Editing a Minibinder Against a Bacterial Inner Membrane Protein

The target was a bacterial inner membrane protein, or possibly one domain of it. Its site lay mostly on β-strands, where nonpolar residues such as I26, L42, V52, L54 and V61 sat among charged ones such as R28, R40, E50 and K117.

Target sequence: MALLISLVVVAGLYYQFWYKPHRAPILRIWGIAPDGQEFRLLLTEHGEKEAVLLFGKKSFVAVPDTQNLYGGCYYLYLEDAHKNELLIELNESDLYPGGAIELQHNGGRKIHCEILKVRWSR

The binder, 68 residues long, faced this site with helix 1, the following loop and helix 3.

Starting binder sequence: DFEEKVQEYYAVVFLYIWDEMDKNEDFDVDDLLEKAYEYAKKLAEKYGEDDAEEIAERIRRRLERILQ

Predicted structure:
């Protein structure tokens, strides 16, 4: 009895303090378009296939199995609820304030945006 | 329709979760997901949605995919 309880306590402490906090790196990016509109972008490194971008009340969500990290650049394909498309290009070497991020809405012209802030959250 | 409605609530709930991550960089994903569910449910109920639980569950699942 006491040994079994001790093992459960030890396993619980390991899970709570080591396993859970180190499991899910999350990249958050604050960006701004040339017209002054701000947006927020969330990526997960394990789920580089998962991303969300917000412009005000509009959200674009990654379409499964269409995201790609190639040559140090994220190529993200997102859609909103009305199937409006958003293509994002973001170089890993540009992940700093002042760095470049490119957006393309519904196959239109590329919009050259600026990163304002980058935060890694575990 | 239902999916369009979910997407609108999702944007608001996502901003809420984004702010929670700012407040506590050592956030617990499971706790964050529970907060997201409760916030989404209360928000949908505030606006009179008959399917608030379904909306909140869908949003939790989307966040779970991203945060896991």

All structures and outcomes here were predicted by a model, and none was measured. Each mutant was made from the best design so far, called the reference, and compared with it. Edited residues always belong to the binder.

1. The first mutant combined W18→Q in helix 1 with R62→W in helix 3. W18 had rested against target R28, I29, W30, R40, L41 and L42, while R62 grazed target V61. The mutant ranked lower than the starting design, and the model could not place it with confidence. Losing the broad indole ring was a plausible cause, although the edits were not separated.

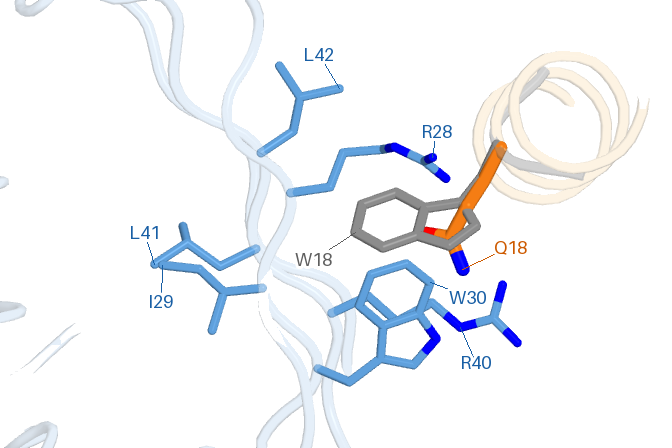
W18→Q laid onto the reference pose near target R28, W30, R40 and L42, with the old side chain gray, the new one orange and target residues blue. Each close-up shows one of several predicted models, with close polar atoms joined by dashes; the text goes by what most predictions agree on, which may be fewer bonds.

2. D22→I replaced a helix 1 aspartate that formed a salt bridge with target R28. The result was a poorer predicted binder, with no reliable pose. Isoleucine cannot pair with a positive charge, which probably mattered beside this basic part of the target.

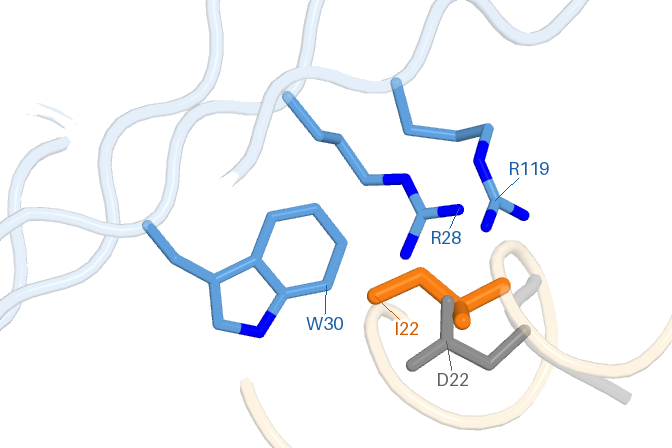
D22→I laid onto the reference pose, with target R28, W30 and R119.

3. Q7→F changed a helix 1 residue that touched target A81, and I66→V shortened a helix 3 residue lying against target L42 and E50. This mutant ranked higher and became the reference. F7 contacted target S59, V61, D80 and A81, and its backbone hydrogen-bonded to S59. V66 kept the old partners and added target A51 and V52. The ring may have covered more surface while valine let helix 3 settle closer, but neither edit could be credited alone.

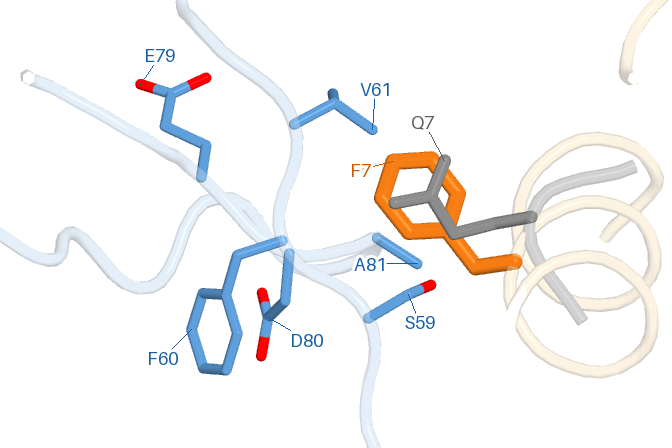
Q7→F with target S59, V61, D80 and A81.

4. W18→Y exchanged one aromatic residue for another at a position then touching target R28, I29, R40 and L41. Predicted binding diminished sharply, and no dependable pose emerged. Aromatic character was evidently insufficient, suggesting that the size and shape of tryptophan's fused rings mattered.

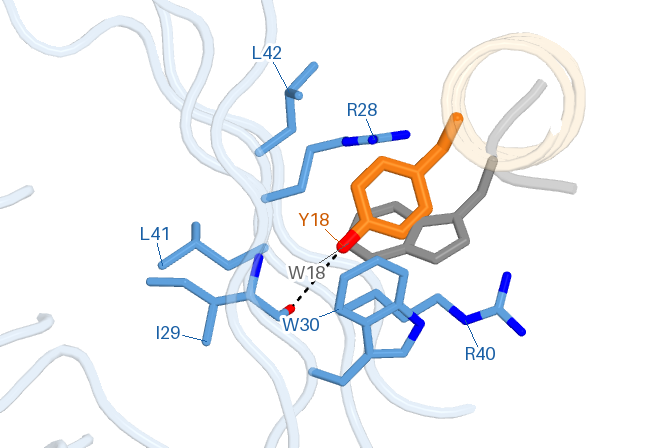
W18→Y with target R28, I29, W30, R40, L41 and L42.

5. D22→E lengthened the acid paired with target R28, and F27→W enlarged a loop residue resting on target I26 and S121. The pair ranked lower than the reference. E22 bridged to target K117 instead, and W27 kept the same partners. Elsewhere, binder W18 gained target L42, but binder F14, V66 and L67 lost target R40, A51 and L42, respectively. Either edit might have shifted the binder on the strands.

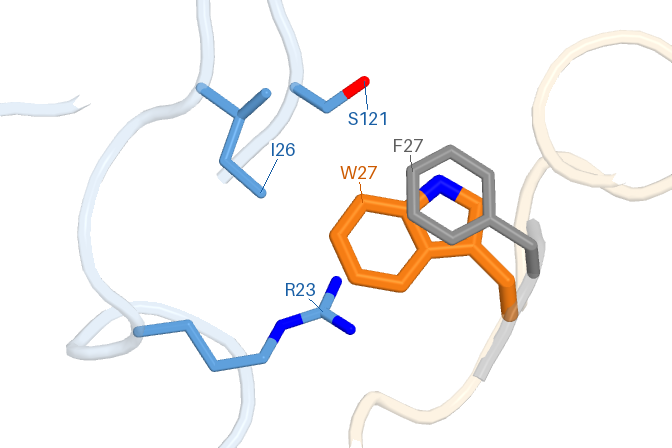
F27→W with target R23, I26 and S121.

6. E3→D and D22→N both lay in helix 1, where E3 only brushed target A81 and D22 paired with target R28. By the model, this mutant was far less likely to bind, and its placement was uncertain. Asparagine resembles aspartate but lacks its charge, so the result again suggested a need for an acid at position 22, though E3→D may have contributed.

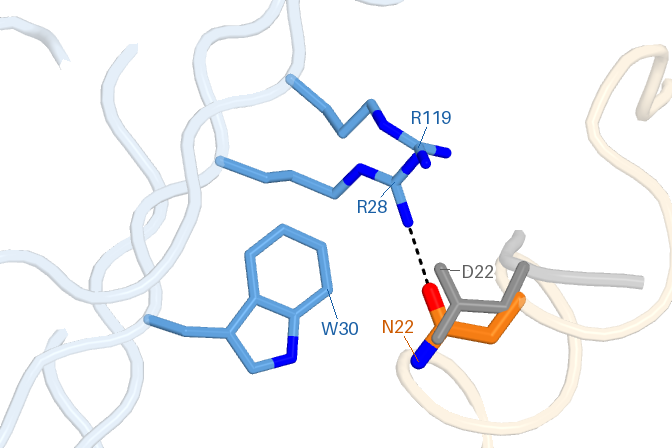
D22→N with target R28, W30 and R119.

7. F7→W and F14→Y enlarged two rings on helix 1. F7 had covered target S59, V61, D80 and A81, and F14 had lain against target R40, L42, V52 and L54. The mutant ranked far lower and could not be positioned reliably. Tryptophan may have been too bulky, or the tyrosine hydroxyl may have been ill suited to a mostly nonpolar patch.

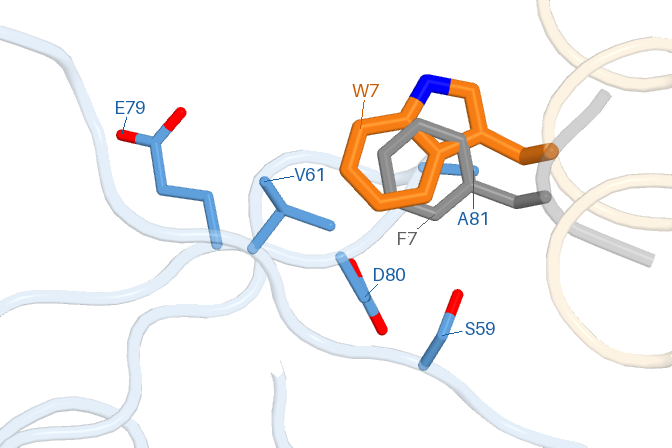
F7→W with target S59, V61, E79, D80 and A81.

8. F7→M removed the ring from target S59, V61, D80 and A81, while R62→I replaced an arginine that now leaned on target V61. Together they made a poorer predicted binder. M7 kept the backbone hydrogen bond but lost target D80, and I62 still touched V61. A flexible methionine may have filled the space less well than a flat ring, although its effect was not isolated.

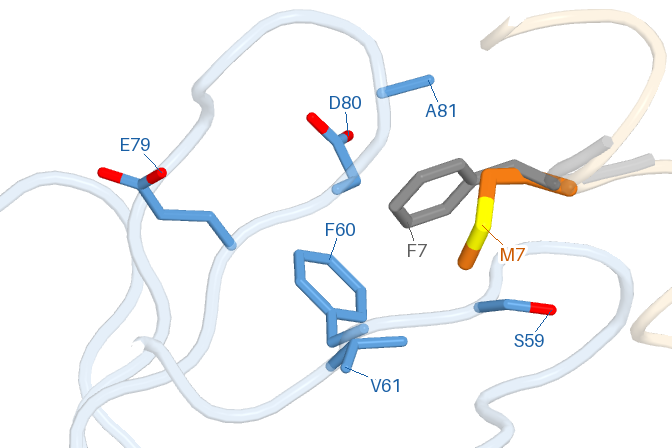
F7→M with target S59, V61, D80 and A81.

9. R65→Q neutralized a helix 3 residue that lay along target E50 and formed a salt bridge with it. The edit was predicted to diminish binding. Q65 made no lasting contact with the target, and binder F7, F14 and V66 lost some packing. Arginine's reach and charge probably helped hold this end of the helix in place.

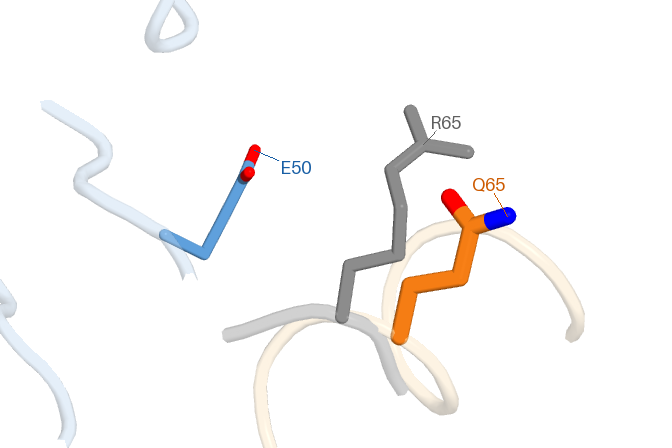
R65→Q with target E50.

10. Y10→I put an aliphatic side chain in helix 1, where tyrosine had contacted target V52 and V61. The mutant was a much poorer predicted binder, with no settled pose. Isoleucine branches next to the backbone, which may have strained the helix or fitted badly against the strands.

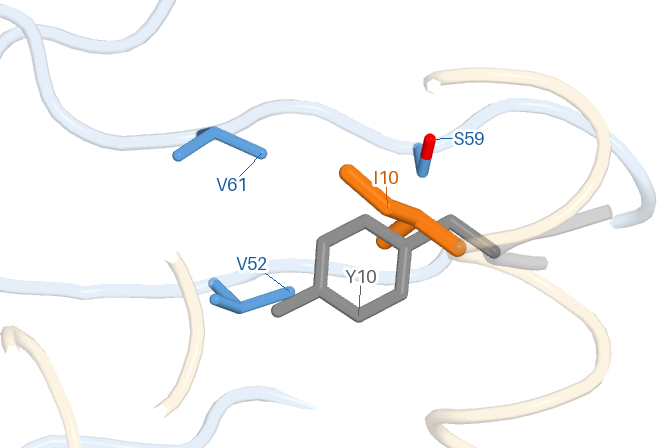
Y10→I with target V52, S59 and V61.

11. F27→W was paired with L67→V, near the end of helix 3. F27 had touched target I26 and S121, and L67 target I26 and L42. This combination ranked far lower. W27 retained its partners and binder V29 gained target R23, but V67 no longer reached target L42. The shorter side chain may have left a gap, although that contact had also vanished in mutant 5, which shared W27.

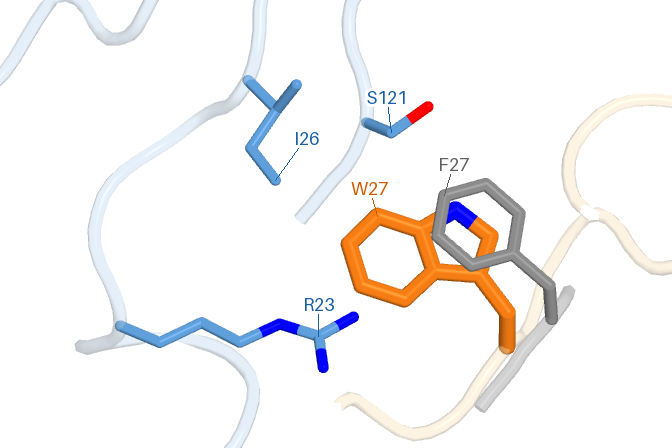
F27→W beside target R23, I26 and S121.

12. W18→Q and D19→Q altered neighbors in helix 1. W18 had spanned target R28, I29, R40 and L41, whereas D19 had only marginal contact with R40. The model judged the mutant much less likely to bind and found no convincing placement. Removal of the tryptophan was the likelier cause, given the earlier edits at position 18.

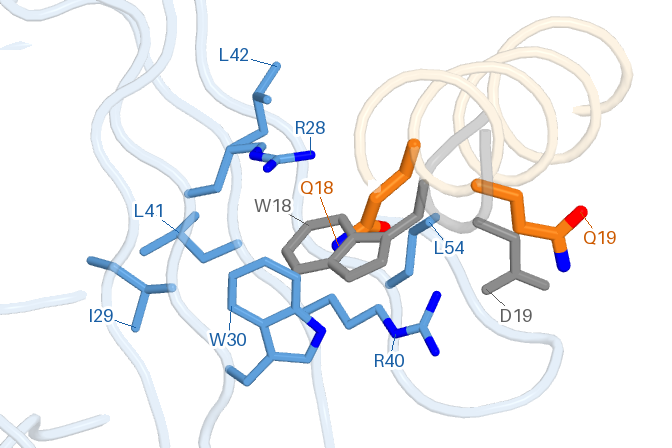
W18→Q and D19→Q with target R28, W30, R40, L42 and L54.

13. A11→R and F14→M changed the middle of helix 1. A11 had scarcely reached target L54, K57 and S59, while F14 sat on target R40, L42, V52 and L54. The mutant ranked lower. R11 lay against K57, but M14 kept only L54, and binder F7 lost its hydrogen bond to target S59. The arginine's contact apparently did not make up for the missing ring.

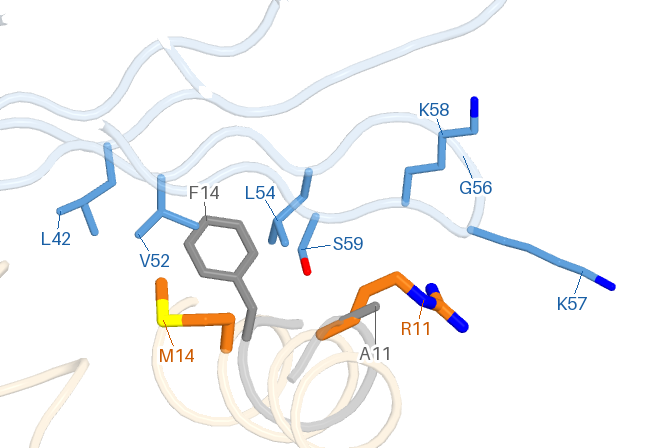
F14→M and A11→R with target L42, V52, L54, K57 and S59.

14. F14→Y added a hydroxyl to the ring facing target R40, L42, V52 and L54, and R65→L replaced the charged partner of target E50. Predicted binding was greatly diminished. Y14 held only V52 and L54, and L65 merely skimmed target K49. Reduced packing and the lost salt bridge probably both contributed.

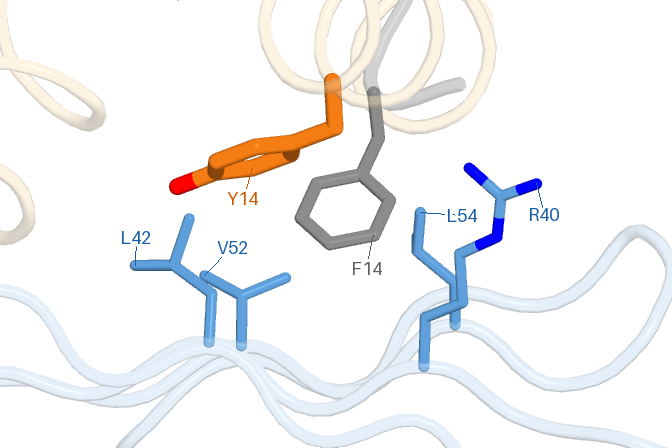
F14→Y with target R40, L42, V52 and L54.

15. D22→E and R62→I were next combined, replacing the partners of target R28 and V61, respectively. The mutant was a better predicted binder, and both edits passed into the reference. E22 formed a salt bridge with target K117, I62 rested on V61, binder W18 regained target L42, and binder D28 paired with target K20. Glutamate preserved the charge, and isoleucine plausibly suited its nonpolar neighbor. Each edit had appeared in a lower-ranked mutant, which cast suspicion on their earlier companions, F27→W and F7→M.

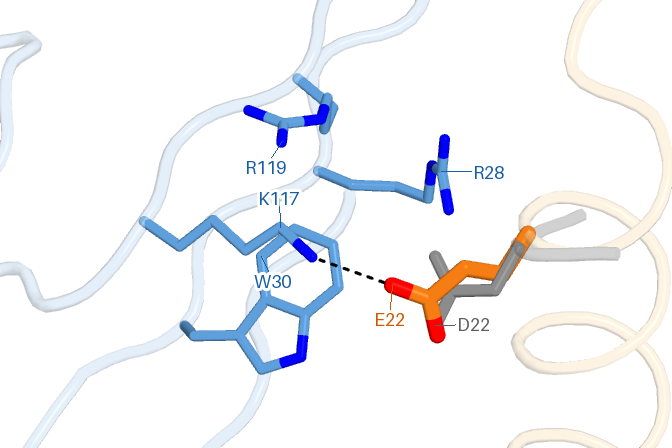
D22→E with target R28, W30, K117 and R119.

16. W18→M substituted a flexible nonpolar chain for the rings contacting target R28, I29, W30, R40, L41 and L42. It ranked far lower than the new reference and yielded no trustworthy pose. Hydrophobicity alone seemed unable to replace tryptophan's wide, rigid face.

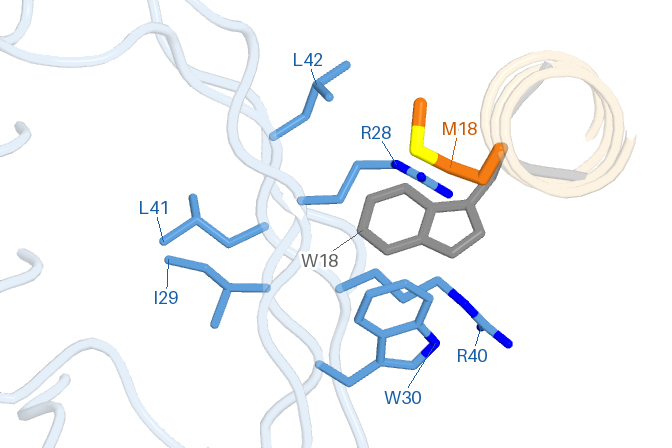
W18→M laid onto the reference pose, with target R28, W30, R40 and L42.

17. Y10→L replaced a tyrosine that by then touched target V52 and S59. The edit was predicted to boost binding and was carried forward. L10 itself touched only S59, but binder V66 gained target L43, E50 and A51, while some polar contacts, including the bridge to target K20, disappeared. Leucine favors helices more than its isomer isoleucine does, and it may have let helix 3 sit closer. Its own contacts did not explain the gain.

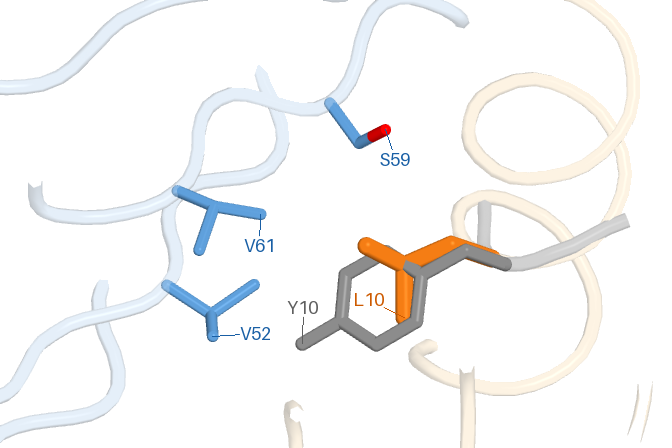
Y10→L with target V52, S59 and V61.

18. E4→L changed a residue near the start of helix 1 that lay against target H82 and hydrogen-bonded to it. By the model, binding became far less likely, and the pose was unresolved. A leucine side chain cannot make that bond, so the edit probably released a polar anchor on the target loop.

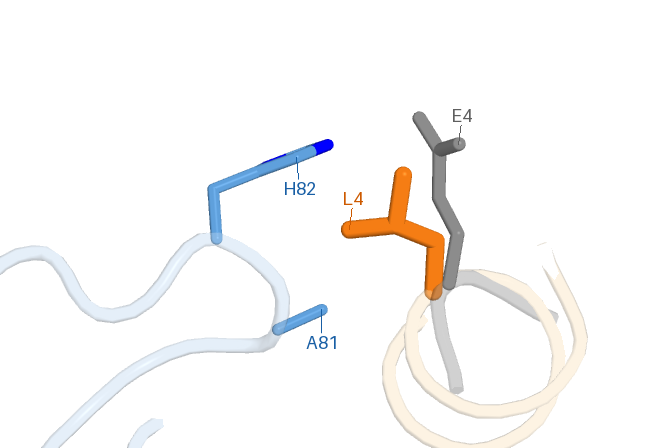
E4→L laid onto the reference pose, with target A81 and H82.

19. F7→R and A11→S made helix 1 more polar. F7 had contacted target V61, D80 and A81, with its backbone bonded to S59, and A11 had lightly touched target L54, K57 and S59. The mutant ranked lower. R7 and S11 hydrogen-bonded to the target backbone at E79 and K57, respectively, but R7 lost the packing against D80. The new bonds may not have repaid the cost of losing the ring and drawing polar groups out of water.

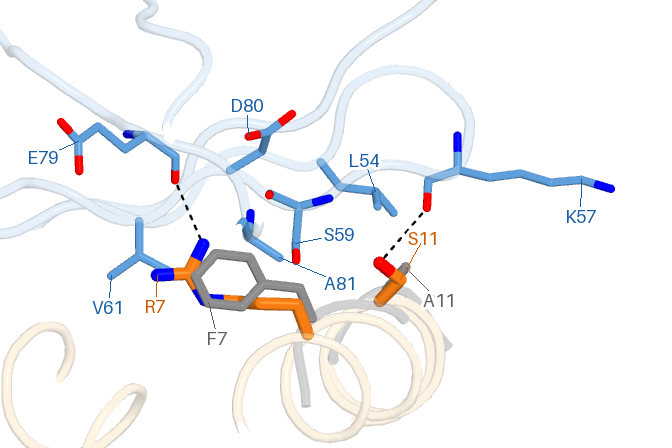
F7→R and A11→S with target K57, S59, V61, E79, D80 and A81.

The best design overall was mutant 17, which carried Q7→F, Y10→L, D22→E, R62→I and I66→V. It ranked far higher than the starting design, and its interface was predicted with confidence.

Final binder sequence: DFEEKVFEYLAVVFLYIWDEMEKNEDFDVDDLLEKAYEYAKKLAEKYGEDDAEEIAERIRRILERVLQ

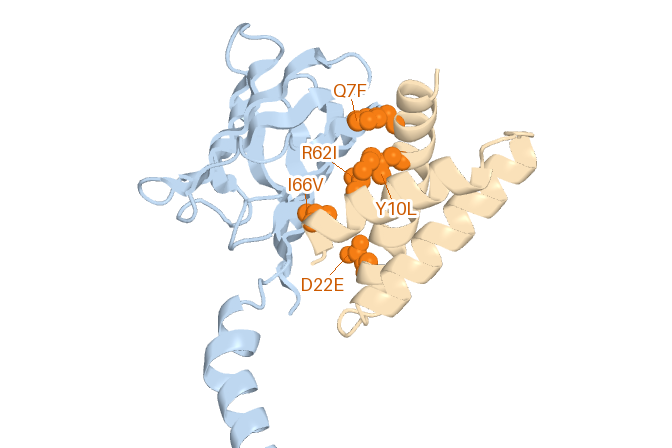
The final complex, with the target pale blue, the binder pale orange and side chains that differ from the start as orange spheres.

For this target, the predictions favored a row of aromatic residues on helix 1: F7 against target V61, D80 and A81, F14 on the patch around target L42, V52 and L54, and W18 across the strands bearing target R28 and R40. Leucine was preferred at binder position 10. Binder I62, V66 and L67 supplied aliphatic packing from helix 3 and F27 covered target I26, although these positions were edited only in pairs. Around this core, the model favored matched polar partners: binder E4 for target H82, an acid at binder position 22 for target R28 or K117, and binder R65 for target E50.

The predictions disfavored every tested replacement of binder W18, isoleucine at position 10, and removal of those polar partners. Mutants that replaced F7 or F14, enlarged F27 or shortened L67 also ranked lower, always with a second edit present, so those changes are best treated with caution.